The target was a TusA family sulfurtransferase from Paracoccaceae. Its site comprised a stretch of β-sheet and the N-terminal loop, and the binder was a 118-residue nanobody.

Target sequence: MLYDHHLDVKGALCPIPVIKAKKVLAKMSNGQRLLVETSDPVAQLDIPHMCQQFGFTLLEVEEVGGGHTFLVQK

Starting nanobody: QVQLVQSGGGLVQAGGSLRLSCAASVRVSDLFVVGWYRQAPGKQRELVADILKRGTTTYADSGKGRFTISRDNAKNTVYLQMNRLKPEDTAVYYCHALKLGSGIEHAWGQGTQVTVSS

The site mixed the target's hydrophobic M1, L2, L35, L59 and L71 with its charged R33, E60 and E62. Numbering ran sequentially along each chain, without an antibody scheme. All structures and outcomes were computed, and no affinity was measured.

The first variant, L100F, altered a CDR3 leucine resting against target E62, V64 and T69. For predicted binding, the swap was strongly detrimental. No reliable complex emerged, perhaps because the rigid ring did not fit the leucine's space.

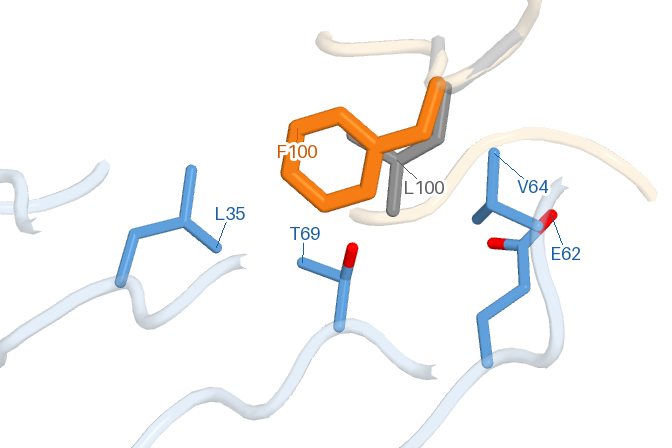
L100F overlaid on the earlier pose, with the old side chain gray, the new one orange and target L35, E62, V64 and T69 blue. Only one of the repeated predictions is pictured each time, with dashes for its possible hydrogen bonds; a bond that most other predictions lack is treated as absent in the text.

R54N replaced a CDR2 arginine that touched target L59 and E60, hydrogen-bonding to E60 through its backbone. Modelled binding was preserved, and the running best stood. Asparagine kept that bond and added one to the L59 backbone, possibly offsetting packing lost here and at binder K53.

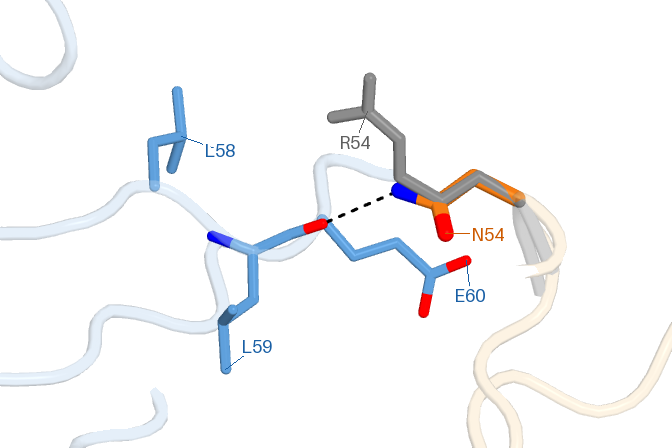
R54N beside target L58, L59 and E60.

F32Y and L98I changed a CDR1 ring lying on target L35, E60, E62 and L71, and a CDR3 leucine against target Y3. The result was predicted to bind far more loosely than the running best. It found no dependable pose, and neither swap could be blamed alone.

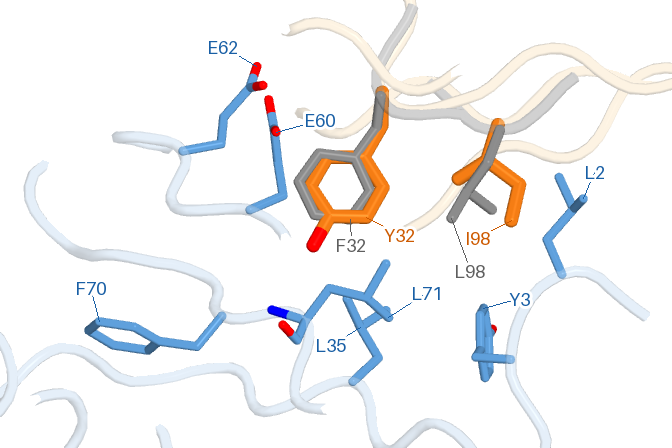
F32Y and L98I with target Y3, L35, E60, E62 and L71.

G35I enlarged a CDR1 glycine grazing target L2, while K53S shortened a CDR2 lysine that contacted target E60 and formed a salt bridge with E62. The pair was severely detrimental to computed binding. With no credible complex, crowding and lost charge pairing both remained plausible causes.

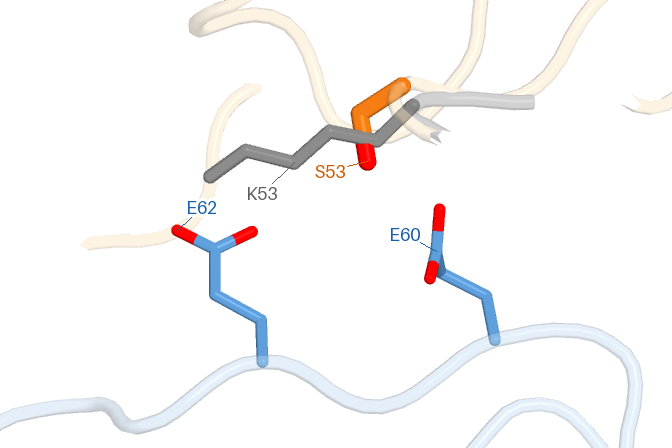
K53S overlaid on the earlier pose, near target E60 and E62.

D50Y and K53Y put tyrosines in place of the CDR2 residues salt-bridged to target R33 and E62, respectively. Predicted binding was greatly impaired. Placement became uncertain, probably because neutral rings could not replace the complementary charges.

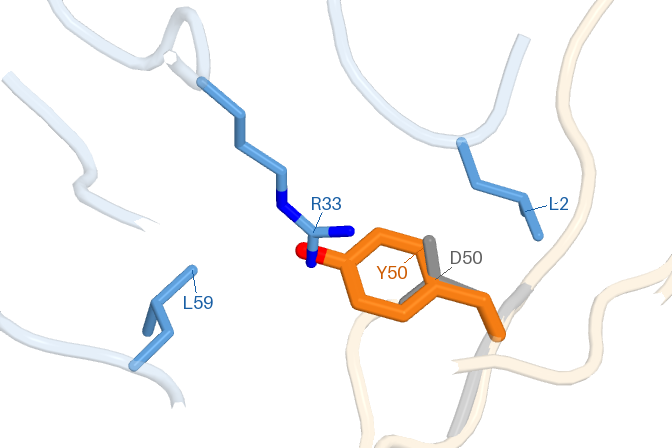
D50Y overlaid on the earlier pose, near target L2, R33 and L59.

I104Y exchanged a CDR3 isoleucine nestled against target H6, L35 and E37. This variant was modelled as a much looser binder. It lacked a reliable pose, suggesting that the spot suited a compact aliphatic group better than a long phenol.

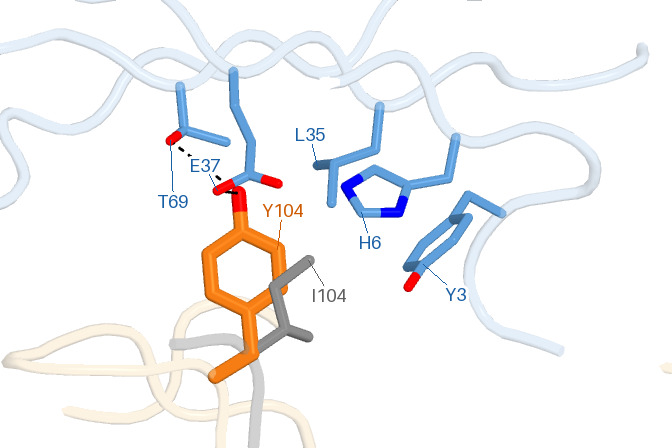
I104Y among target H6, L35 and E37.

T58W replaced a CDR2 threonine hydrogen-bonded to target R33. For predicted binding the swap was beneficial, and it entered the running best. Tryptophan only brushed R33, while binder L98 gained packing against target L2. These contacts did not clearly explain the gain.

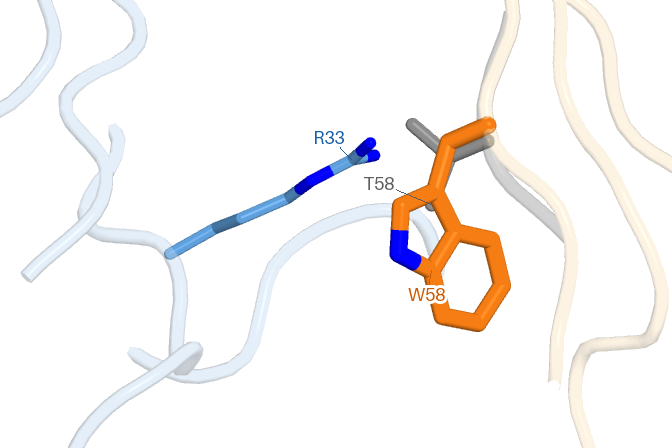
T58W beside target R33.

G35P and L52I altered the CDR1 glycine near target L2 and a CDR2 leucine resting on target L59. Computed binding was sharply impaired, leaving no trustworthy complex. Proline may have strained the backbone, or isoleucine's branching may have disturbed packing.

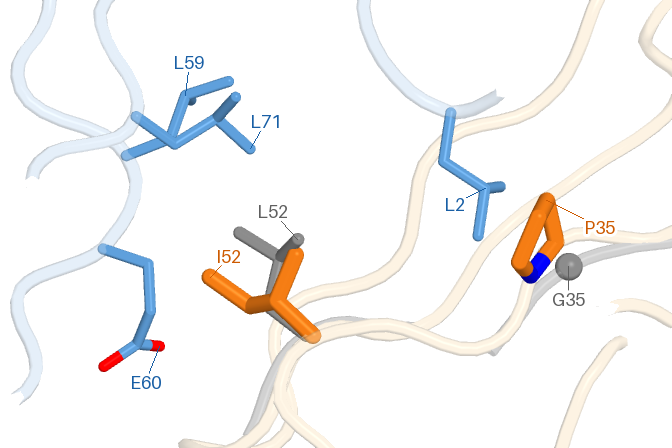
L52I and G35P overlaid on the earlier pose, near target L2, L59, E60 and L71.

F32K and L98Y replaced the CDR1 ring on the target's sheet and the CDR3 leucine now touching target L2 and Y3. The prediction was a far looser binder, without a settled pose. Placing a charge beside target L35 and L71 was one possible cost, and the tyrosine's bulk another.

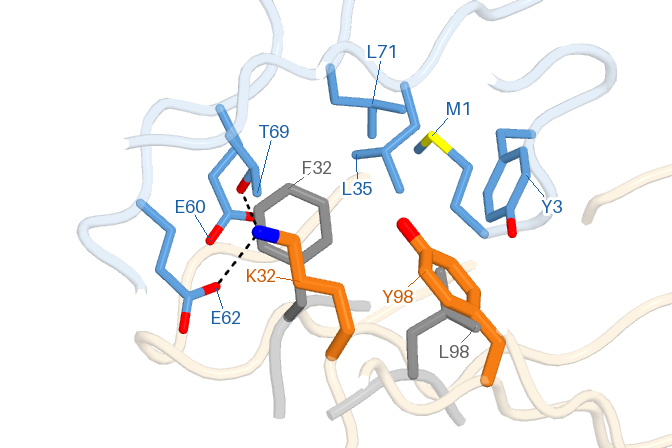
F32K and L98Y with target Y3, L35, E60, E62 and L71.

F32L changed only the ring spanning target L35, E60, E62 and L71. It was highly detrimental to modelled binding. Leucine retained just E60, and the binder's framework Y37 lost its hydrogen bonds to the backbone of target M1 and L2, although binder L47 gained contact with M1. Hydrophobicity without the ring's reach appeared insufficient.

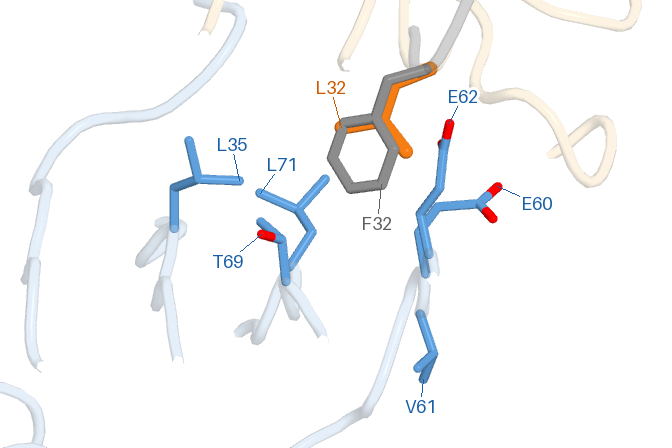
F32L facing target L35, E60, E62 and L71.

L52F enlarged the CDR2 leucine lying on target L59. Predicted binding was greatly improved, and the swap joined T58W in the running best. Phenylalanine reached target L59, E60 and L71, while binder F32 gained target V61. The broad nonpolar ring probably covered surface that leucine had left open.

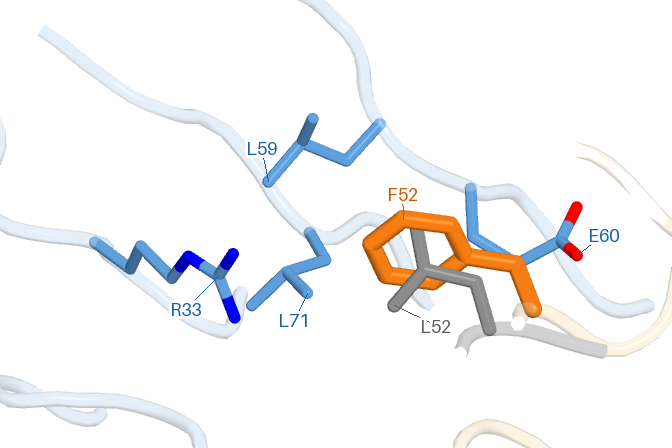
L52F with target R33, L59, E60 and L71.

D50L replaced the aspartate that touched target L2 and paired with R33, while F52L removed the new ring from target L59, E60 and L71. The variant was computed to bind far more loosely and could not be placed reliably. Loss of the salt bridge may have compounded the reversion.

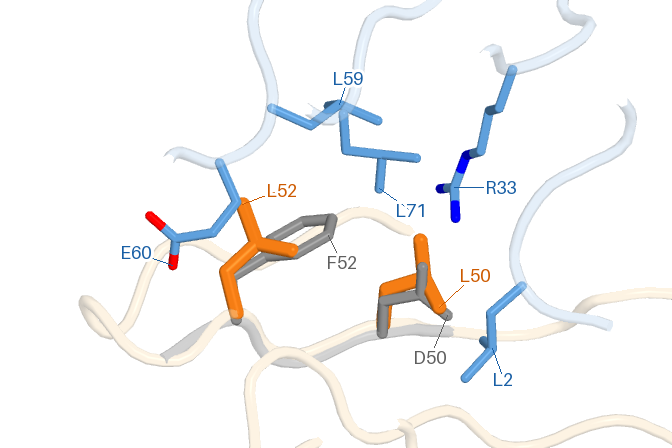
F52L and D50L overlaid on the earlier pose, near target R33, L59, E60 and L71.

V33A trimmed a CDR1 valine touching target L2, and F52D substituted an acid for the same CDR2 ring. Together they were very detrimental to predicted binding. No convincing complex formed, possibly because both removed nonpolar surface and the aspartate would have approached target E60.

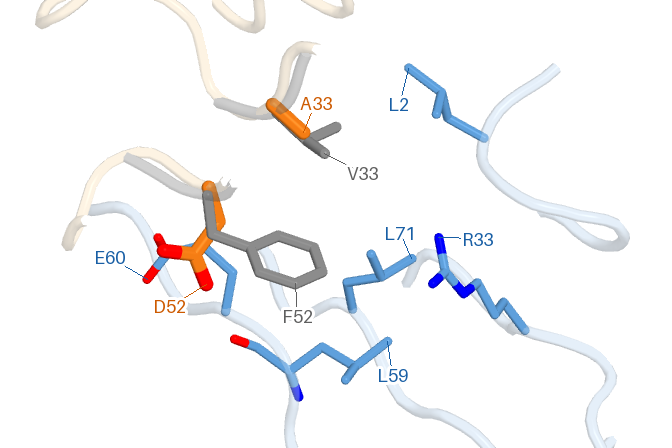
F52D and V33A overlaid on the earlier pose, near target L2, L59, E60 and L71.

F52Y added a hydroxyl to the ring contacting target L59, E60 and L71. Modelled binding was heavily impaired. Tyrosine hydrogen-bonded to target R33 but lost L71, and binder R54 lost a bond to the backbone of target L58. Accommodating the polar group apparently cost more than its new bond returned.

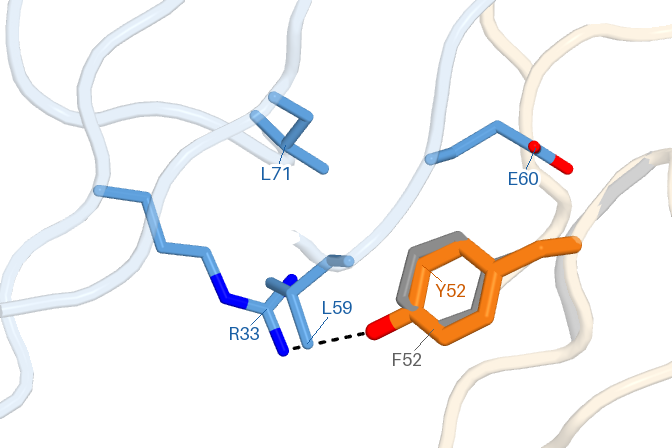
F52Y beside target R33, L59, E60 and L71.

G101P replaced a CDR3 glycine that skimmed target V64. The result was predicted to be a much looser binder. Proline made only glancing contact with target E62 and V64, which did not explain the loss, though it may have restricted the loop's shape.

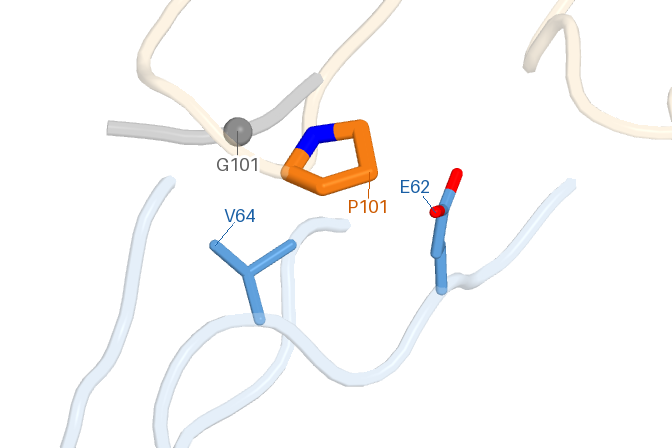
G101P near target E62 and V64.

V34I changed a CDR1 residue without persistent target contact, and H106V replaced a CDR3 histidine that touched target M1 and Y3 and hydrogen-bonded to the latter. The pair was beneficial for computed binding, and both swaps were carried forward. Binder I34 still made no stable contact, whereas V106 settled on target L2. Binder R45, L47 and L98 gained target M1, R33 and L35, respectively, while binder V33 left target L2 and binder Y37 lost its bonds to the target backbone. Repacking around the N-terminus may have outweighed those losses, but neither swap was tested alone.

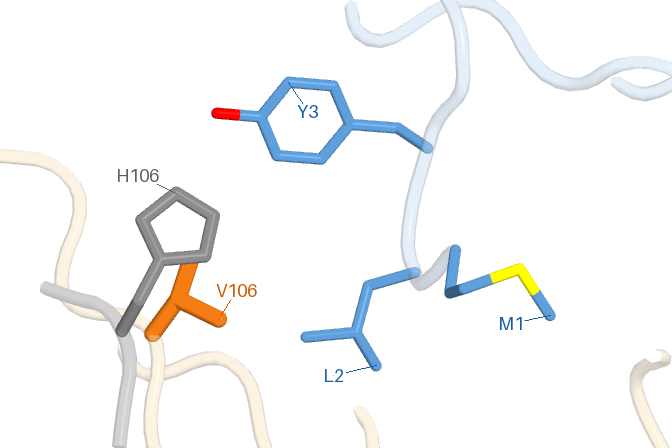
H106V with target M1, L2 and Y3.

F32Y and D50N added a hydroxyl to the CDR1 ring on the target's sheet and neutralized the partner of target R33. Predicted binding was severely impaired, with no dependable pose. A buried hydroxyl or the missing salt bridge could have been responsible.

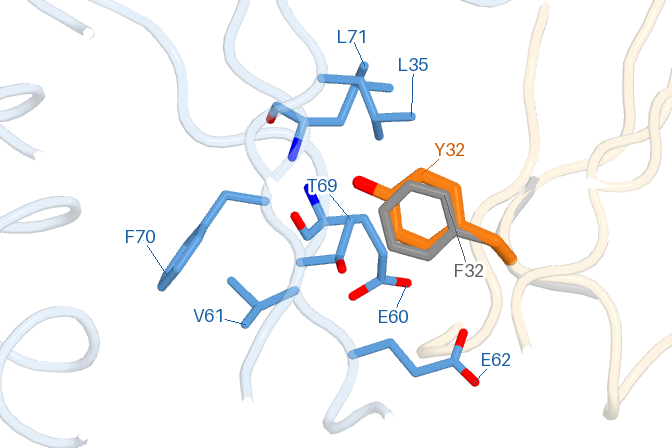
F32Y overlaid on the earlier pose, near target L35, E60, V61, E62 and L71.

F32W enlarged that ring, and R54A truncated the CDR2 arginine, which by then bonded to the backbone of target L59 and formed a salt bridge with E60. The variant was modelled as far looser than the running best. Tryptophan added target T69 and F70, but alanine kept only the backbone bond to E60, and the recent gains at binder R45, L47 and L98 disappeared. Either the lost charge or a shift forced by the larger ring might have outweighed the wider contact.

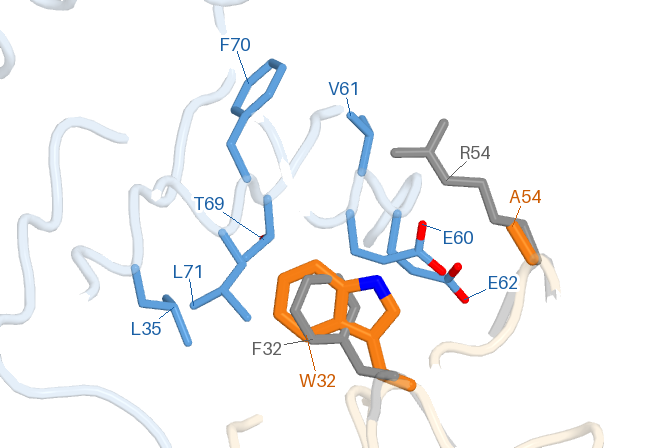
F32W and R54A with target L35, E60, T69, F70 and L71.

The best design overall carried V34I, L52F, T58W and H106V. It had a confidently modelled interface and was predicted to bind far better than the starting nanobody.

Final sequence: QVQLVQSGGGLVQAGGSLRLSCAASVRVSDLFVIGWYRQAPGKQRELVADIFKRGTTWYADSGKGRFTISRDNAKNTVYLQMNRLKPEDTAVYYCHALKLGSGIEVAWGQGTQVTVSS

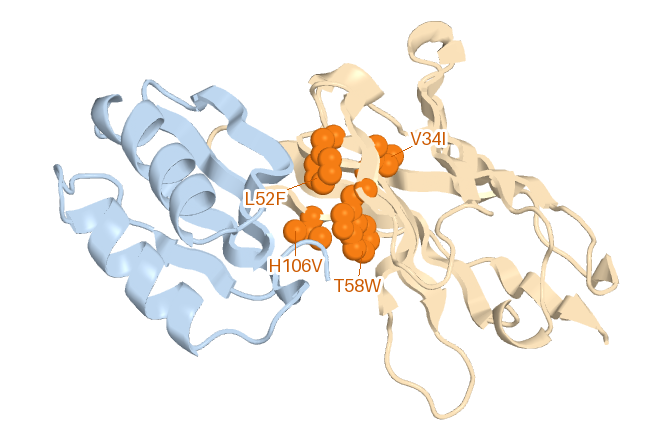
The final complex, with the target pale blue, the binder pale orange and side chains differing from the start as orange spheres.

The predictions favored phenylalanines at binder positions 32 and 52, covering the target's sheet around L35, L59, E60 and L71. Around them, the best design kept complementary charges, with binder D50 facing target R33, and binder K53 and R54 facing target E62 and E60. Support for D50 and K53 came only from paired swaps, and asparagine was tolerated at 54 in the starting design. Aliphatic residues at binder positions 98, 100, 104 and 106 covered the target's N-terminus and adjoining strands, assisted by framework Y37, R45 and L47. Tryptophan was preferred to threonine at binder position 58, for unclear reasons.

The predictions disfavored leucine at binder position 32, tyrosine at 52 or 104, phenylalanine at 100 and proline at 101, as well as every pair that replaced binder G35, D50 or K53. Overall, they appeared to reward closely fitting nonpolar side chains flanked by salt bridges more than added bulk or extra hydrogen bonds alone.